The target was the sHSP domain of the 21.9 kDa heat shock protein from rice (Oryza sativa subsp. japonica).

Target sequence: EPAAVALARCDWKETPEAHVVTVDVPGVRRGDVRVEVDEASRVLRVSGERRRAGAAEEEEGERDGVRWHRAERAAGRFWRRFRMPPGADVGRVAARLDDGVLTVTVPKVPGHRGREPRVVAID

Starting nanobody, numbered sequentially along the chain: QWQLVESGGGLVQAGGSLRLSCTASGFTVSKVWIGWYRQTAGNEREWVAIIYPDGSTRYADSVKGRFTISRDNAKNTVYLQMNSLKPEDTAVYYCAAFDPFSLKRSWGQGTPVTVSS

Predicted starting complex, target first:
Amino acid sequence: EPAAVALARCDWKETPEAHVVTVDVPGVRRGDVRVEVDEASRVLRVSGERRRAGAAEEEEGERDGVRWHRAERAAGRFWRRFRMPPGADVGRVAARLDDGVLTVTVPKVPGHRGREPRVVAID
Amino acid sequence: QWQLVESGGGLVQAGGSLRLSCTASGFTVSKVWIGWYRQTAGNEREWVAIIYPDGSTRYADSVKGRFTISRDNAKNTVYLQMNSLKPEDTAVYYCAAFDPFSLKRSWGQGTPVTVSS
Repeated sequence: EPAAVALARCDWKETPEAHVVTVDVPGVRRGDVRVEVDEASRVLRVSGERRRAGAAEEEEGERDGVRWHRAERAAGRFWRRFRMPPGADVGRVAARLDDGVLTVTVPKVPGHRGREPRVVAID
Repeated sequence: QWQLVESGGGLVQAGGSLRLSCTASGFTVSKVWIGWYRQTAGNEREWVAIIYPDGSTRYADSVKGRFTISRDNAKNTVYLQMNSLKPEDTAVYYCAAFDPFSLKRSWGQGTPVTVSS
């Protein structure tokens, strides 16, 4: 079942200073992408819309004489969500769109030390 | 090339005040994260304060209420006003800058502060 809304490809890395999420949004205009954070749930949401060629200005694919031999480029709405760990300062998210890549940077709370996983005893 | 130069360190009596300066070249201080850190002999560098591009600030609990970080965009300079100084504030103070998008980081060479009892 094809979804009307596709998941954007992304990477998530952690550096000493920040959590950095990069999202592939080729051809997406700045006004067509949105970065939101819910501080209570600590969820970072990236969403937007990919426009098919010519869609933003005129409907090119409906003209006489156009034949599509292949149409594989993603189009339509997309989204991704990321739950930020406790050491991420979700009140201070920075975002920049550059060359079809959205970079979302969430500072780590300075001096925060991550907790090690708890080992559960097996009976 | 990013450069940060600290100044204003020195010897001060307990209870006194000192103002540190951190002047940047090669980048604009209002577009990056700028923080102050301090280090005593034999210990890891400790975060003290940070100012973000939107002007908001955050402080370590040990200095909250006594230290103030501020920024002068015209001079491309960040300050640390240190009041009510204690002997335990004695350290070499470093400023550091971090670009949240390129992830480039730069440190100053440090300015020593000694608080005598």

Every structure and every effect on binding described here was predicted by a model, and none was measured.

The starting nanobody served as the first template, and the first mutant carried W33N in CDR1. Computed binding went down sharply. The tryptophan had rested against the target's E17, A18, T105 and P107, and with asparagine the model could no longer place the binder reliably. A small amide probably could not cover the same patch as the broad indole ring.

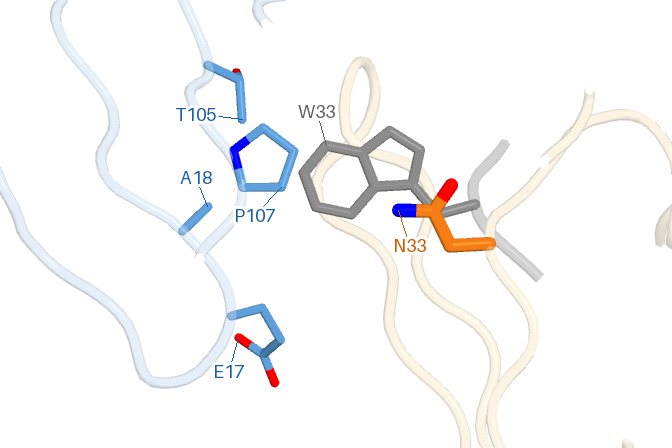
W33N beside target E17, A18, T105 and P107, with the old side chain in gray, the new one in orange and target residues in blue. Each close-up shows one of several predicted models, with close polar atoms joined by dashes; some don't hold up in repeat predictions, and the text doesn't count them.

W33V also came out far behind in the prediction, again with an uncertain binding position. Valine is nonpolar but short, which suggested that hydrophobicity alone could not replace the ring's reach across the target.

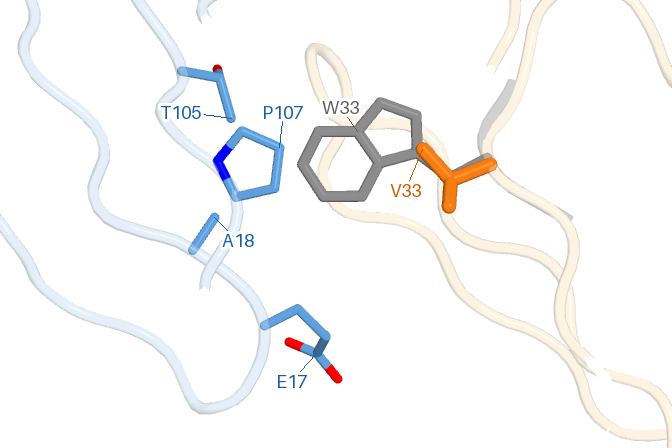
W33V with target E17, A18, T105 and P107.

With S56A in CDR2, computed binding stayed about level, and the template was kept. The serine had formed a hydrogen bond with target R92, which alanine only grazed. Meanwhile, binder D54 gained a salt bridge to that arginine, perhaps making up for the missing hydroxyl.

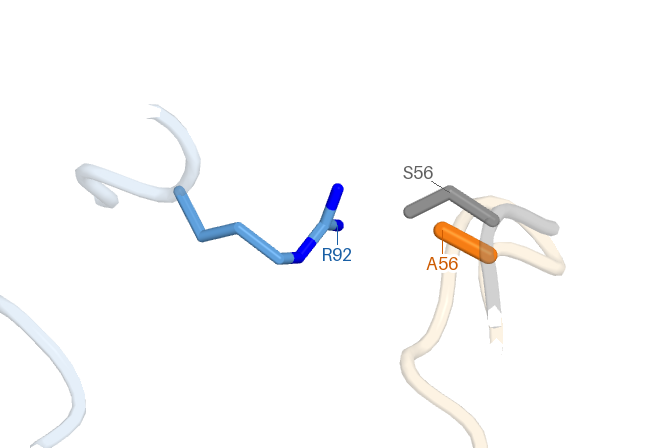
S56A next to target R92.

Y52D, in the same loop, came out behind the template. The tyrosine had lain against target R92 and P107, whereas the mutant had no dependable predicted placement. Aspartate can pair with arginine, but its charge apparently did not compensate for the lost aromatic surface.

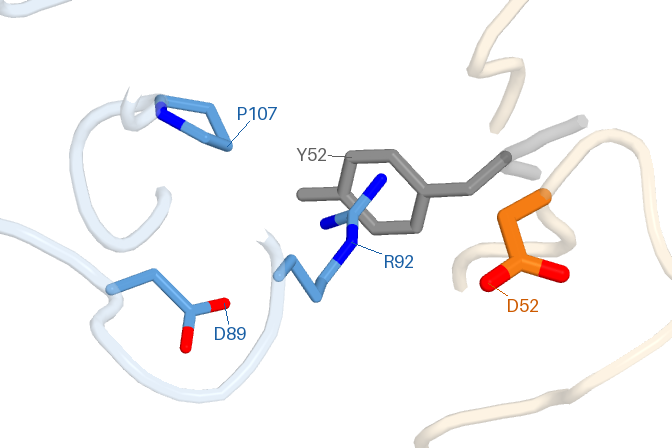
Y52D with target D89, R92 and P107.

Computed binding went down with R105H in CDR3. The arginine had both leaned on target E17 and formed a salt bridge with it. Histidine, shorter and mostly neutral, hardly reached the glutamate, and a new contact between binder P100 and target A94 seemed too little to offset this.

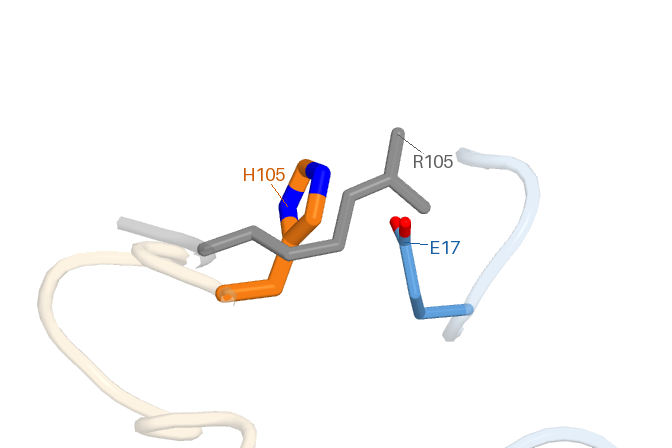
R105H beside target E17.

A mutant combining W33Y, R58N and R105Y fell far behind in the prediction. It replaced the indole along with two binder arginines, R58 in CDR2 and R105, which had formed salt bridges with target D89 and E17, respectively. The resulting complex was too uncertain to read, and the loss could not be assigned to any one mutation.

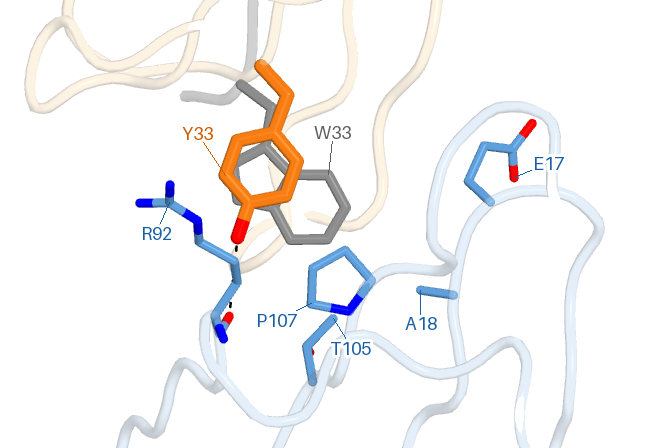
W33Y with target E17, A18, R92, T105 and P107.

P53N in CDR2 came out ahead in the prediction and became the template. Neither proline nor asparagine made a lasting contact with the target, so the contacts did not explain the gain. Removing proline's backbone constraint may have let the loop settle more comfortably.

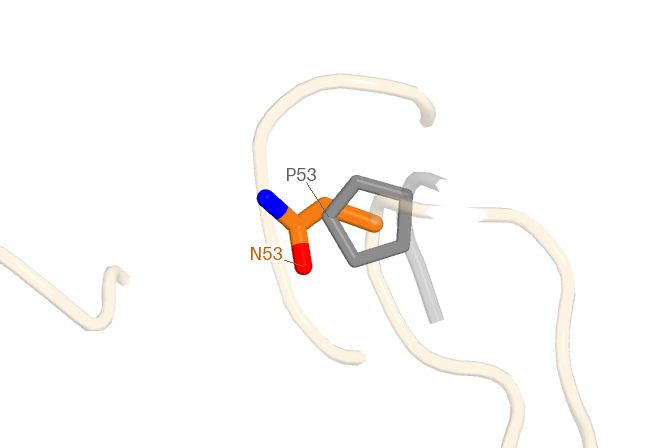
P53N, with no target residue near enough to be drawn.

On this template, Y52I together with the CDR3 mutations F101W and S102M sent computed binding steeply down. Binder Y52 had met target R92 and P107, while binder F101 had sat on the target's strand residues A94, A95, R96 and T103. Binder S102 had only brushed target R96. The mutant could not be positioned with confidence, leaving both the lost tyrosine ring and crowding in CDR3 as possible causes.

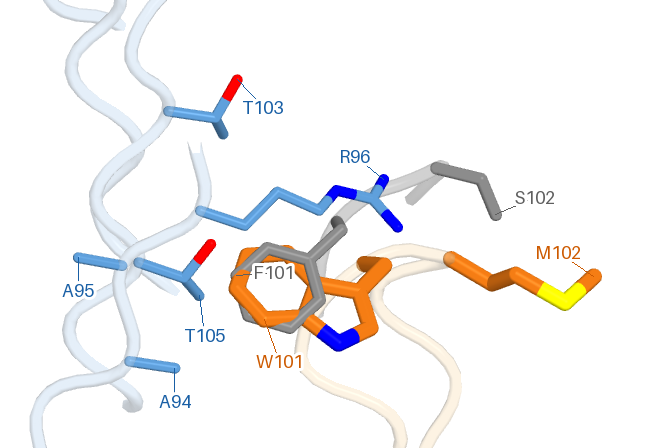
F101W and S102M with target A94, A95, R96, T103 and T105.

The combination of R58K, F98S and F101M came out far behind as well. Lysine kept the salt bridge to target D89, and methionine touched the same target residues as the phenylalanine it replaced. In CDR3, however, F98 had pressed against target E17 and A18, and serine merely skimmed E17. Elsewhere, binder T57 lost its backbone hydrogen bond to target R92, and binder P100 lost its packing against target T105. New contacts appeared, including binder I50 with target P110, suggesting a shifted fit that no single mutation could be shown to cause.

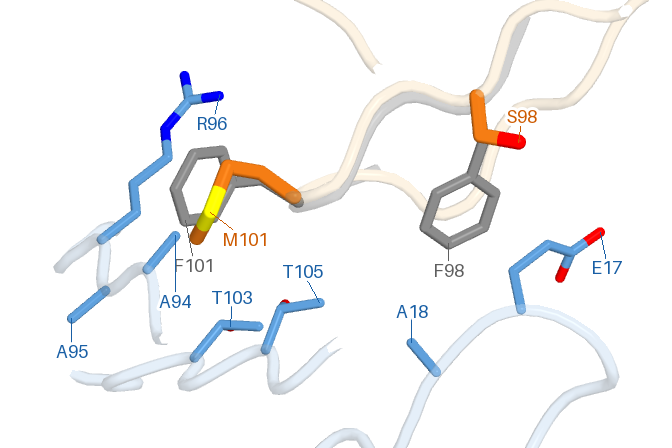
F101M and F98S with target E17, A18, A94, A95, R96, T103 and T105.

W33F brought a large drop in computed binding. Phenylalanine still met target P107 but no longer E17, A18 or T105, and binder Y52 lost its own contact with P107. Despite a new salt bridge from binder E44 to target R113, a smaller aromatic ring appeared insufficient here.

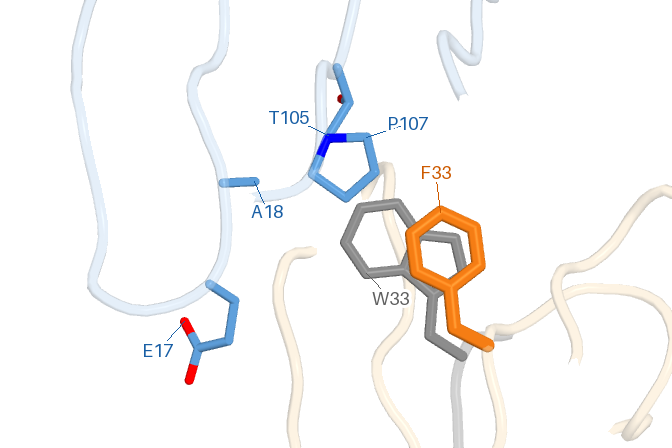
W33F with target E17, A18, T105 and P107.

Together, W33M, F98M and F101W put the mutant far behind the template. Two binder rings that had shared target E17 and A18 became flexible chains, while the ring lying over target A94 to R96 grew larger. The model found no trustworthy arrangement, and the three effects could not be separated.

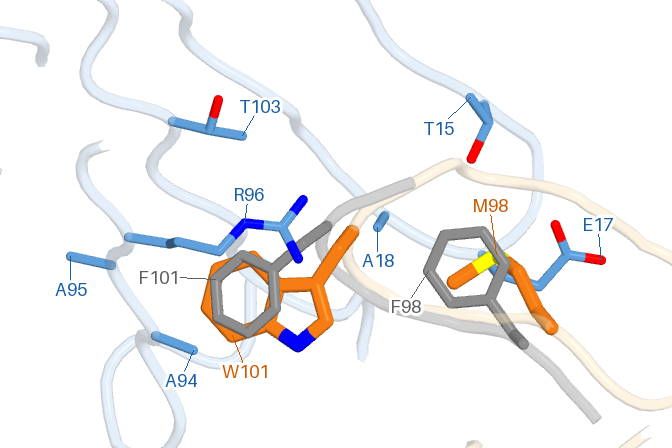
F101W and F98M with target T15, E17, A18, A94, A95, R96 and T103.

When R105Y was tried alone, computed binding went down. Where arginine had paired with target E17, tyrosine made no consistent contact with the target. As with histidine, the likely cost was the loss of a positive charge within reach of the glutamate.

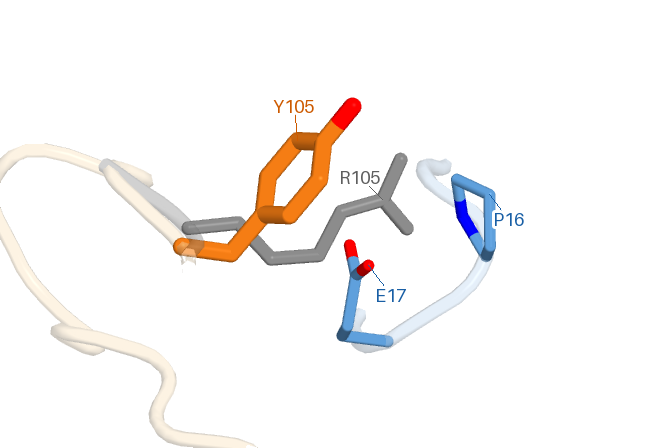
R105Y beside target P16 and E17.

Y52L came out far behind in the prediction. The ring that had lain against target R92 and P107 was gone, and the binder's placement became unreliable. Since neither leucine nor aspartate could stand in for tyrosine, its flat face probably mattered, a shape well suited to both arginine and proline.

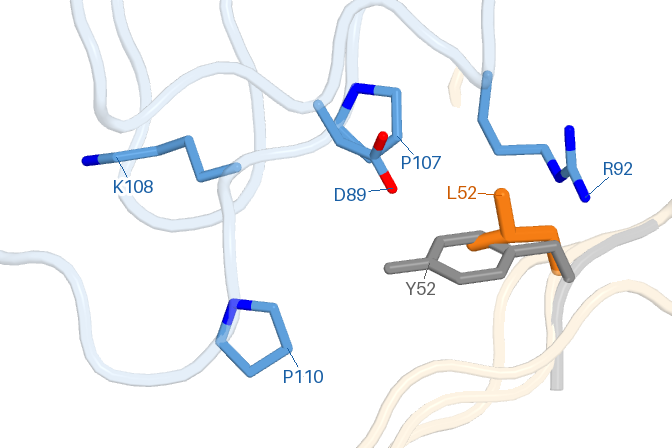
Y52L with target D89, R92, P107, K108 and P110.

Computed binding fell heavily for the mutant bearing W33M, F101Y and R105Y. It lacked both the indole and the charged partner of target E17, and it added a hydroxyl to the ring facing the target's strands. No convincing complex emerged. R105Y had been unfavorable alone, but the contributions of the other two remained unknown.

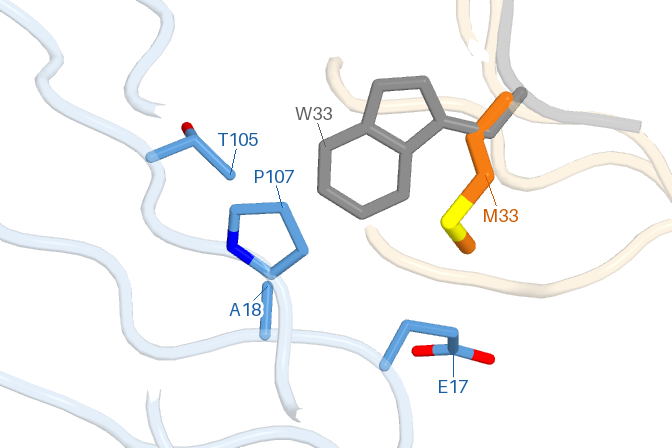
W33M, laid onto the earlier design's pose, with target E17, A18, T105 and P107.

With R105K, computed binding went up, and this mutant, which retained P53N, became the template. Lysine preserved both the packing and the salt bridge with target E17, supporting the idea that a long, positive side chain suited this site. The contacts did not show why it outperformed arginine.

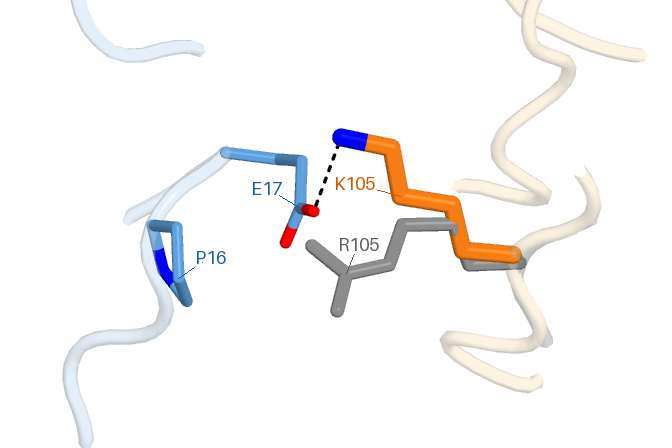
R105K beside target P16 and E17.

W33D came out far behind the new template. Aspartate traded the tryptophan's contacts with target E17, A18, T105 and P107 for a salt bridge to target R92. Binder Y52 also parted from target P107, and binder T57 lost its backbone hydrogen bond to R92. The new charge pair, even with gains elsewhere, seemed a poor exchange for broad packing.

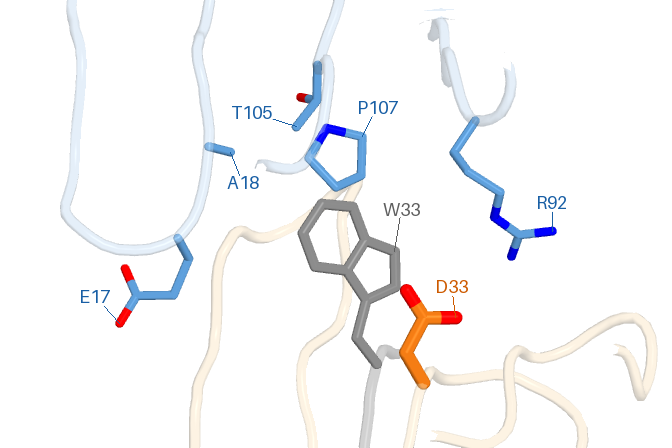
W33D with target E17, A18, R92, T105 and P107.

K31T and I34T in CDR1, combined with D54S in CDR2, came out ahead in the prediction, and all were kept. None of these positions held a stable target contact before or after. Elsewhere, binder P100 gained a contact with target A94, while binder W33 lost its contact with target E17. The loops may have adjusted, but the contacts gave no clear explanation, and no single mutation could be credited.

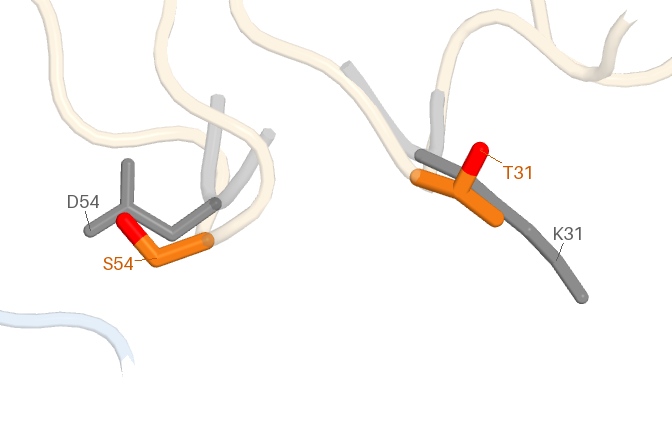
D54S and K31T, with no target residue near enough to be drawn.

This mutant was the best overall. Carrying K31T, I34T, P53N, D54S and R105K, it came out far ahead of the starting nanobody, with a confidently predicted interface.

Final sequence: QWQLVESGGGLVQAGGSLRLSCTASGFTVSTVWTGWYRQTAGNEREWVAIIYNSGSTRYADSVKGRFTISRDNAKNTVYLQMNSLKPEDTAVYYCAAFDPFSLKKSWGQGTPVTVSS

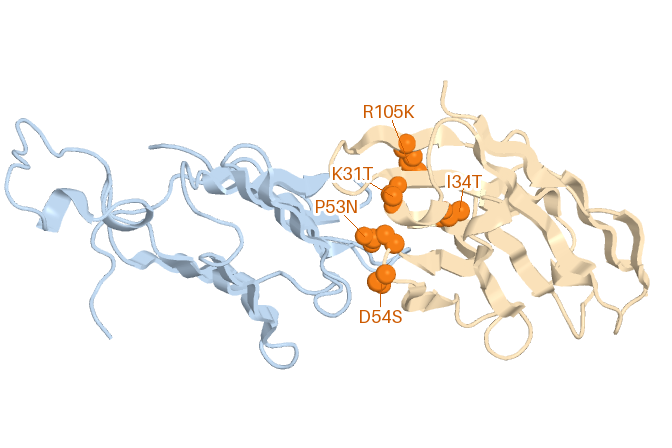
The whole final complex, with the target in pale blue, the binder in pale orange and the side chains that differ from the start as orange spheres.

Against this target, the predictions favored an aromatic interface supported by charge pairs. The clearest preferences were tryptophan at binder position 33, covering target A18, T105 and P107, and tyrosine at 52, against target R92 and P107. At binder position 105 they favored a long, positive side chain facing target E17, with lysine ahead of arginine.

In CDR3, the best design also kept F98 on target E17, P100 on target A94 and T105, F101 across target A94 to R96 and T103, and L103 on target V20. In CDR2, the T57 backbone bonded to target R92 and R58 paired with target D89, while framework W47 met target P110. These binder positions were changed only in combinations or not at all, so their individual needs were less certain.

The predictions tolerated alanine at binder position 56, but disfavored smaller side chains at 33, aspartate or leucine at 52, and histidine or tyrosine at 105. They favored keeping the interface rings and charge pairs in place while varying nearby loop residues that had no lasting contact with the target.